# A minibinder on the surface of a GAF domain

The surface in front of us combines a short helix with exposed hydrophobic side chains, a neighboring strand, and loops carrying charged residues. It belongs to a GAF domain-containing protein from an unclassified Nocardioides, and a 79-residue minibinder covers it.

Here is the target: MSSAGPAELVRACSDIRGLYGAAACSIARVTPEGDALRFVASDGAGATEIVGVRMGLGRGIAGFVALSGQPLAVGDVTRDARFARDVAESTDYVPAALLAVPLVDEAGDVTGVLSVLDPVRDDGASHLAGRSGTAAELAVLSVLGARLSVVLTATEREVGLATLAGDDELLAAIATLAAHRDRDAVRATIVGLARIVEEG

And here is the starting binder: GSAKKTIQYPDGTTVTEEYRGRGVIIRPDLSANIEYEYDEDTNTVYIYDKEKDIRYAIEYEERRFAERMVKALRVFYKQ

Every structure and every shift in binding you will meet is computed, and none has been checked by measurement.

At the start, the binder's helix lays A72 and F76 against the target's F64 and L67. The binder's I26 rests on the target's L72, and its D29 and L30 meet the target loop from R79 to R82. Each step makes replacements in the running best.

## The central strand and the helix

We begin with R20K, P28I and Y77F, and the binder ends up binding better in the prediction. The pose shifts. Position 20 has no lasting target contact either way, while strand position 28 goes from grazing the target's D80 and R82 to grazing P71 and L72.

On the binder's helix, Y77 only brushes the target's R82, whereas F77 lies against both R82 and F64. Losing the hydroxyl may suit that aromatic neighbor, though no single replacement can take the credit. All three are carried forward.

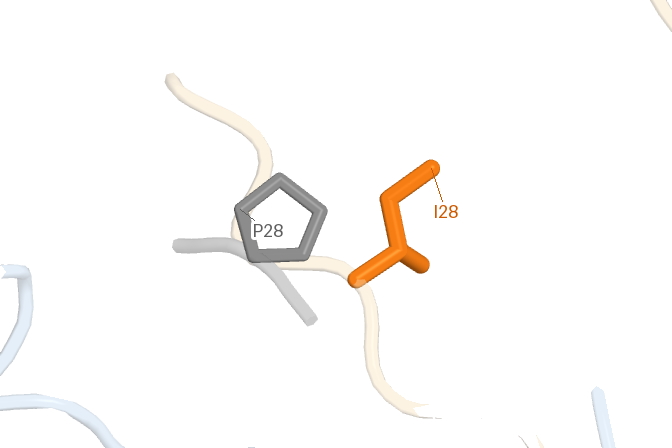
P28I, with the old binder laid onto the new pose and no target residue near enough to draw; close-ups show old side chains gray, new ones orange and target residues blue. In every panel, a dashed line is a polar contact in that particular model; the text counts only contacts that most of the models share.

With Y60V and V75I, predicted affinity goes down. The binder's Y60 lightly touches the target's Q70, and valine loses that touch. On the helix, V75 meets the target's G58 and L67, but isoleucine keeps only G58, and the binder's F76 also leaves L67. Poorer cover of that leucine may be the cost, and we keep neither change.

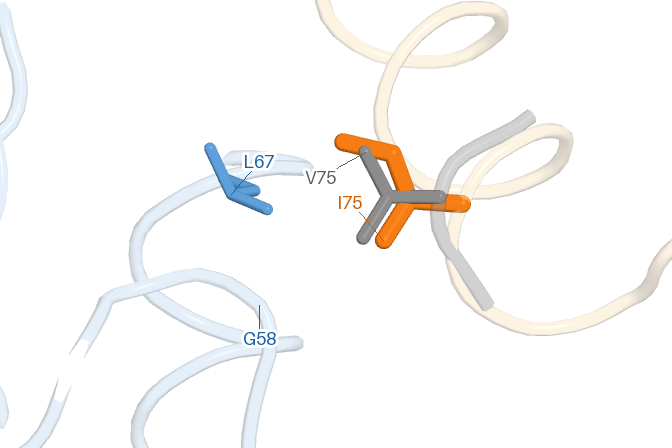
V75I with the target's G58 and L67.

The variant with K5E and F65Y is annotated as affinity-enhancing in the model. Strand position 5 has no steady target contact before or after, and helix position 65 trades the target's G108 for a light touch on S68. These contacts explain little. The pose shifts, however, and the binder gains a salt bridge from D11 to the target's R131 and a backbone hydrogen bond from V24 to Q70. This becomes the running best.

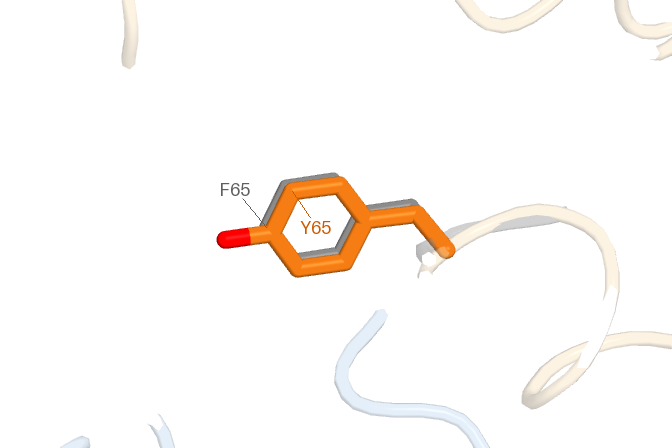
F65Y, with the old binder laid onto the new pose and no target residue close enough to show.

## The target's strand and the loop beyond it

As for I26N with D29K, the binder is predicted to bind far worse. Its I26 lies against the target's Q70 and L72 and makes backbone hydrogen bonds with P71 and A73, much as paired strands do. Asparagine keeps only glancing contacts. Lysine at 29 gives up aspartate's hydrogen bonds to the backbone of the target's G75 and D76. Either loss could matter, and both replacements are dropped.

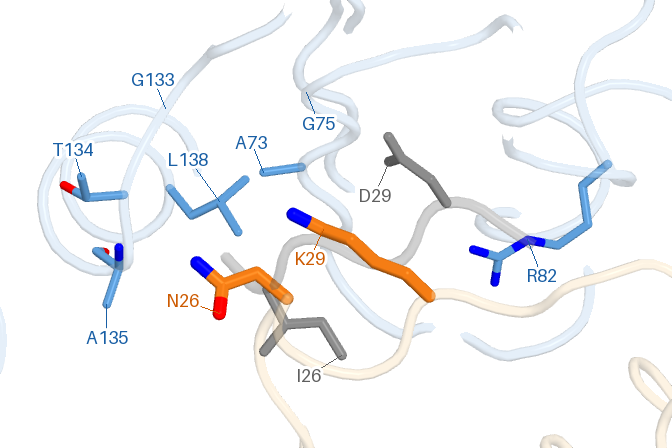
I26N and D29K among target residues including A73, G75, R82 and L138.

Predicted affinity falls sharply with E17L, L30V and F77Y. Strand position 17 loses the target's S132. The binder's L30 rests against the target's R82 and hydrogen-bonds through its backbone to D80 and A81, while valine merely skims that loop, perhaps because it branches so near the backbone. The restored Y77 adds a hydrogen bond to R82, but the running best stands.

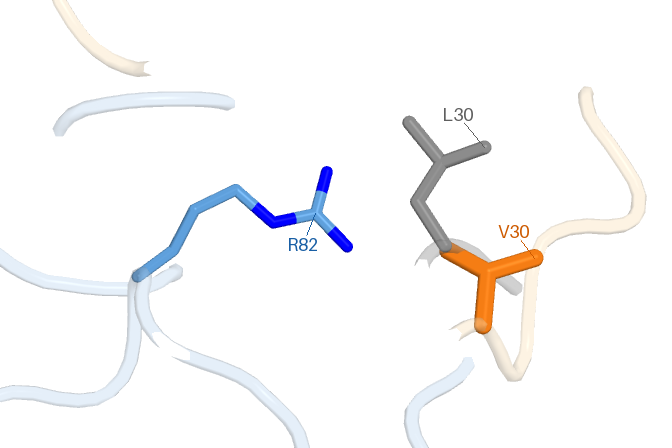
L30V beside the target's R82, with the old binder laid onto the new pose.

D29N, on its own, is modelled as affinity-enhancing. The binder's aspartate bonds to the backbone of the target's G75 and D76, but sits close to the like charge of D80. Asparagine keeps those bonds and adds hydrogen bonds to D80 and the backbone of R79. Next door, the binder's I28 settles against the target's F64, L72 and R82.

The likely lesson is that a neutral amide of the same size removes repulsion and supplies a donor. N29 joins the running best.

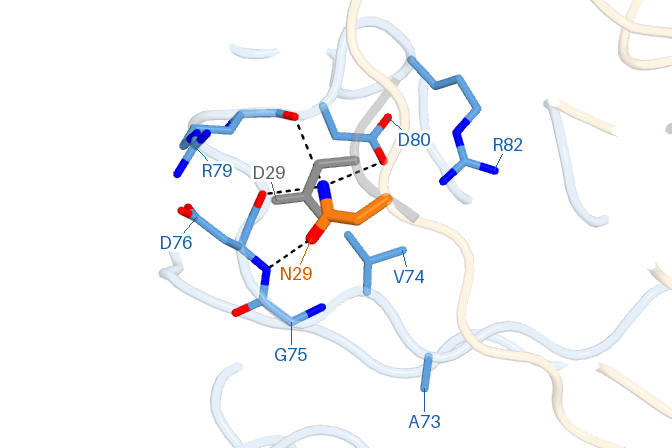
D29N with the target's A73, V74, G75, D76, R79, D80 and R82.

With L30F and K52E, the binder ends up with weaker predicted binding. Phenylalanine keeps leucine's contacts, and glutamate at loop position 52 swaps a backbone hydrogen bond and a like-charge approach for a salt bridge with the target's R79. That looks attractive locally, yet the binder's D11 loses the target's R131, and its R27 loses T134. The local contacts do not explain the result, and neither change stays.

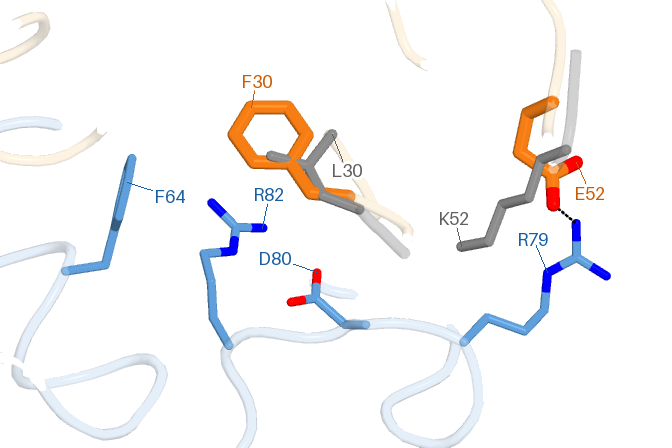
L30F and K52E with the target's F64, R79, D80 and R82.

## The binder's loops and their neighbors

Predicted affinity for the R22N and I25Y variant drops steeply. The binder's R22 forms a salt bridge with the target's E198, which the short, neutral asparagine cannot replace. Its I25 fits against the target's P71, L72, A73 and L138, whereas tyrosine leaves L72 and A73 for A139 and S142. The ring may be too large for the original seat. We discard both.

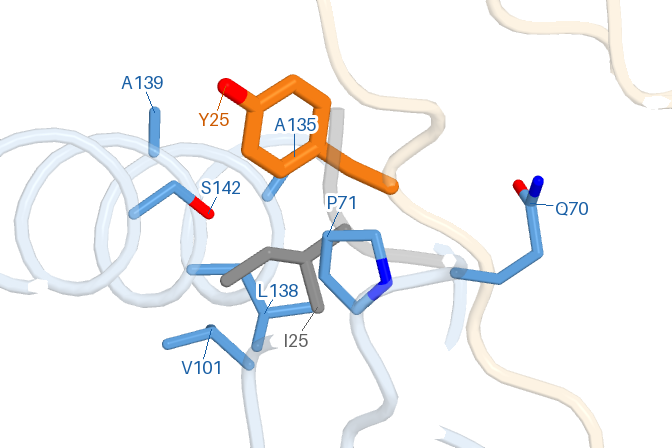
I25Y with target residues including P71, L138, A139 and S142.

The combination Y9D, L30N and F76W is predicted to be strongly affinity-lowering. The model cannot place this binder reliably, so we know only the old contacts. The binder's Y9 leans on the target's R131, and L30 on R82. Its F76 nestles against the target's G58, G60, G63, F64 and L67, where tryptophan might be too bulky. The causes cannot be separated, and nothing is kept.

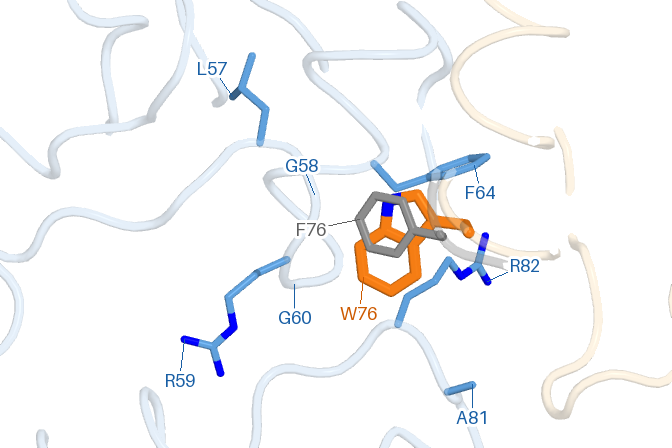
F76W with target residues including G58, G60, F64 and R82.

As for R22Y with L30E, the binder is expected to bind much less well. Tyrosine gives up the salt bridge to the target's E198 and lies against S142, V143 and A146. In a shifted pose, glutamate at 30 leaves the target's R82 and A81 to bond with the backbone of G75 and D76. The new contacts apparently fail to repay the old ones, so the running best is unchanged.

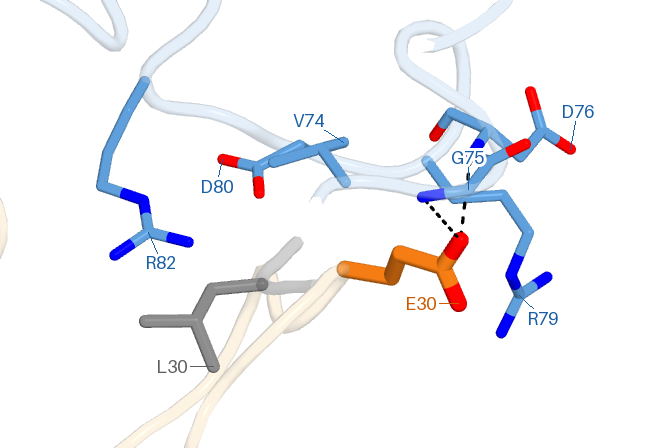
L30E with the target's V74, G75, D76, R79, D80 and R82.

Computed affinity plunges with I26A, L30A and A72K, and no trustworthy pose emerges. The alanines remove side chains that cover the target's L72 and R82. The binder's A72 sits against the target's F64, L67 and S68, a plausibly awkward place for a long, charged lysine. We drop all three.

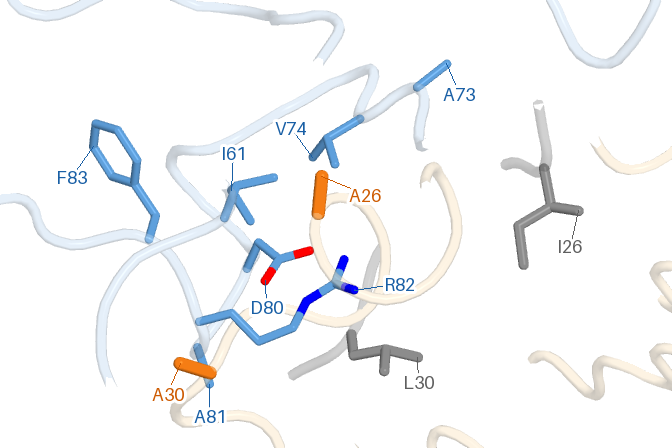
I26A and L30A, with the variant laid onto the earlier design's pose, near target residues including A73, V74, A81 and R82.

N29F is annotated as strongly affinity-lowering in the prediction. The ring lies against the target's V74, G75, D76 and R79, but makes none of asparagine's hydrogen bonds. Since this replacement comes alone, it suggests that the loop values polar partners over added bulk. Asparagine stays.

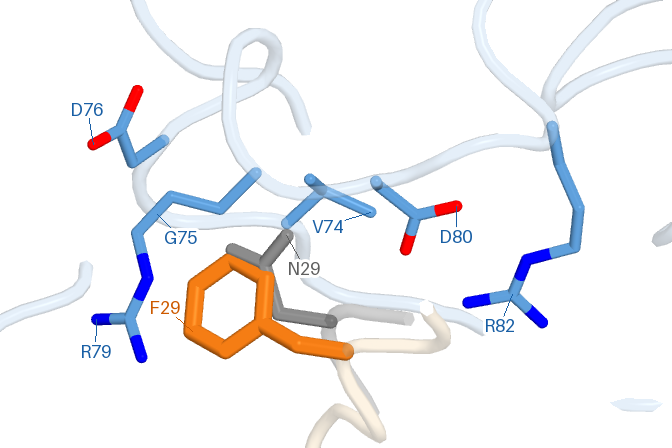
N29F with the target's V74, G75, D76, R79, D80 and R82.

With A32P, the binder ends up far weaker in the model. This loop alanine just grazes the target's A81, and proline presses closer. Elsewhere, the binder's V24 loses its bond to the target's Q70, and I25 leaves L72. Proline restricts the backbone and removes its amide hydrogen, which may disturb how the binder sits. It is not kept.

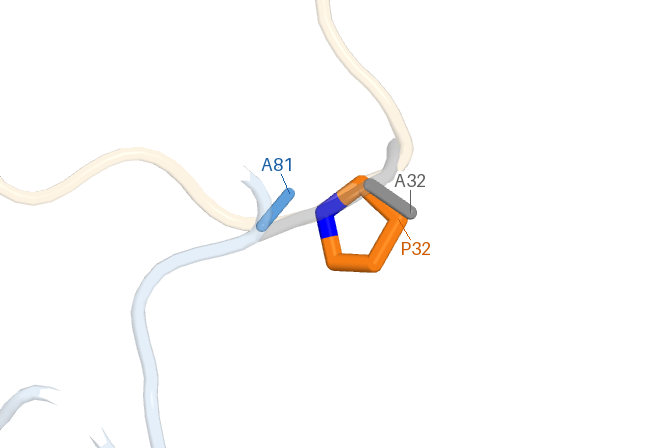
A32P beside the target's A81.

## The binder's sheet and adjoining loops

Predicted affinity goes far down for E18I with Y60D, and the model finds no dependable placement. The binder's E18 has no steady target contact, while its Y60 by now hydrogen-bonds to the target's Q70. Aspartate may be too short for that bond, or these strand replacements may unsettle the fold. Both are set aside.

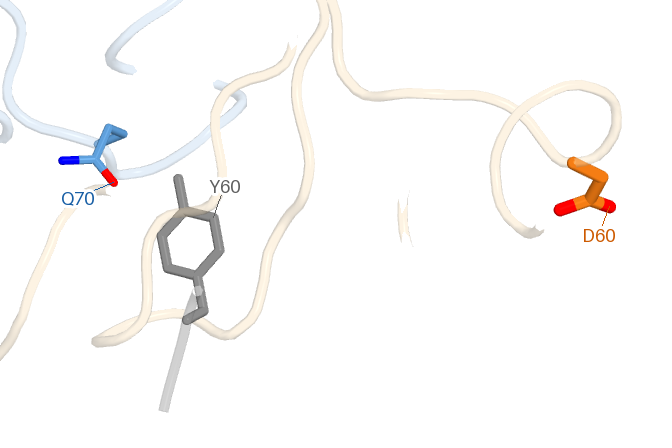
Y60D near the target's Q70, with the variant laid onto the earlier design's pose.

The I25V and R27F variant is modelled as affinity-lowering. The smaller valine retains only a faint touch on the target's P71. The binder's R27 hydrogen-bonds to the target's T134 and the backbone of L128 and G130, which a phenyl ring cannot do, and F27 just brushes A73. Lost packing and lost bonds may both contribute, and the running best holds.

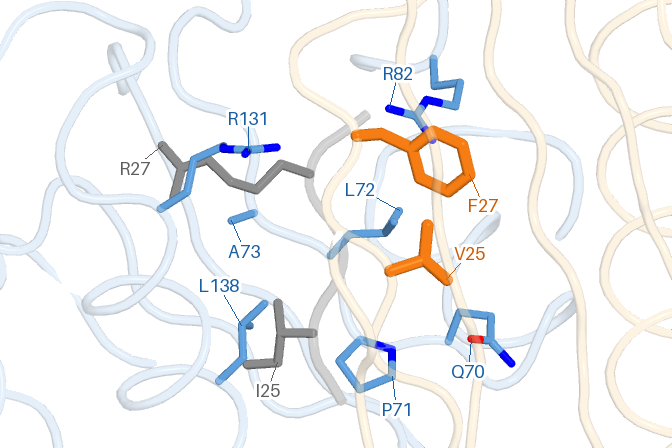
I25V and R27F with target residues including P71, L72, A73, R131 and L138.

As for L30K, K52D and R68Q, modelled binding is much worse. The pose shifts, and lysine at 30 loses leucine's backbone bonds and its contact with the target's R82, possibly through like-charge repulsion. Aspartate at 52 forms a salt bridge with the target's R79, and helix position 68 stays against S68. None is carried forward.

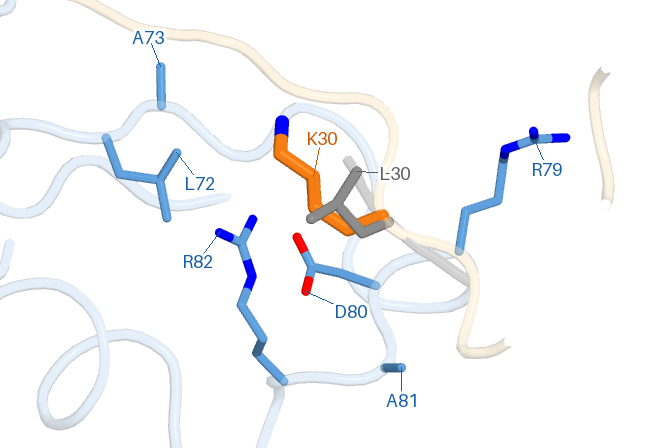
L30K with the target's L72, A73, R79, D80, A81 and R82.

Predicted affinity for N29P falls a long way. Proline touches the target's V74, R79 and D80, but has no hydrogen to donate, and asparagine's bonds disappear. The binder's I25 also slips off the target's L72 and A73. As with phenylalanine, nonpolar contact seems a poor substitute here, so we retain N29.

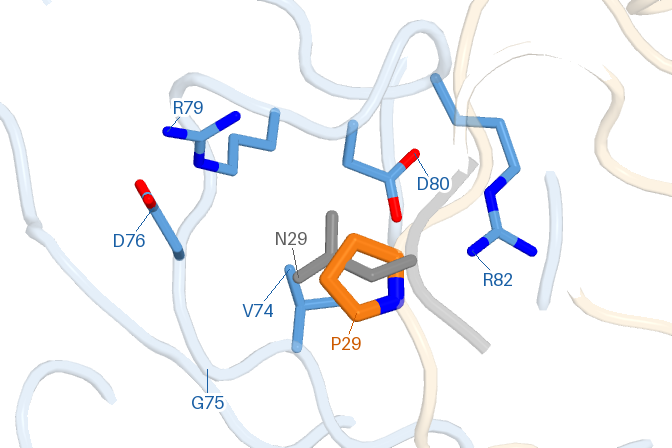
N29P with the target's V74, G75, D76, R79, D80 and R82.

The variant with E17D, G21D and L30H is computed to be sharply affinity-lowering. Aspartate at 17 gains a salt bridge to the target's R131, but the binder's D11 and Y9 lose that same arginine. Loop position 21 remains without steady contact. Histidine at 30 keeps the target's A81 and R82 but loses the backbone bond to D80. We cannot assign the blame, and all three are left behind.

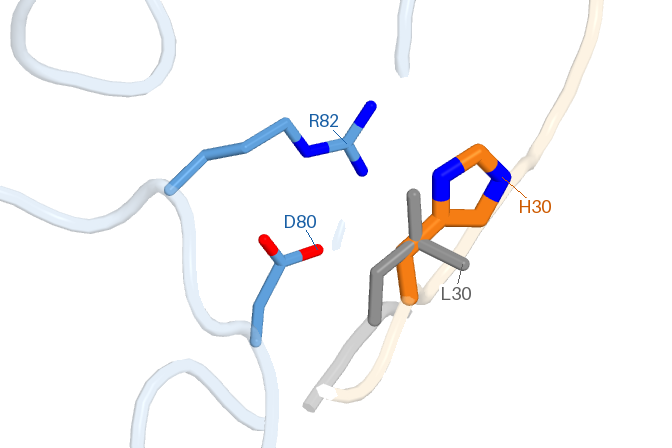
L30H with the target's D80 and R82.

## The whole interface

The overall best carries K5E, R20K, P28I, D29N, F65Y and Y77F. It is predicted to bind far better than the start, with a confidently modelled interface.

Here is its sequence: GSAKETIQYPDGTTVTEEYKGRGVIIRINLSANIEYEYDEDTNTVYIYDKEKDIRYAIEYEERRYAERMVKALRVFFKQ

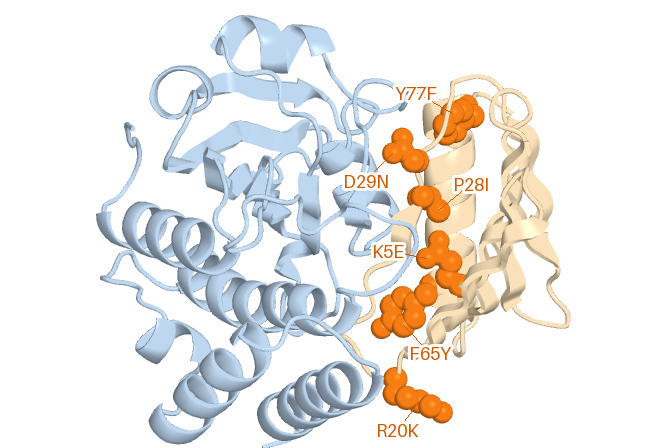
The final complex, with the target pale blue, the binder pale orange and side chains that differ from the start as orange spheres.

So what does this target want? The predictions favor hydrophobic cover for its F64 and L67, from the binder's small A72, aromatic F76 and neighboring V75. Along the target's P71 to A73, they favor isoleucines at binder positions 25, 26 and 28, with backbone pairing at 26. Around the target's D80 and R82, they favor a neutral amide at 29 and leucine at 30, although position 30 is only ever changed alongside others.

At the edges, the favored design pairs binder R22 with target E198, R27 with T134, Y60 with Q70, and Y9 and D11 with R131. The clearest things to avoid, in these predictions, are aspartate, phenylalanine or proline at 29 and proline at 32. Be wary, too, of a new salt bridge or a larger contact that arrives at the expense of existing hydrogen bonds.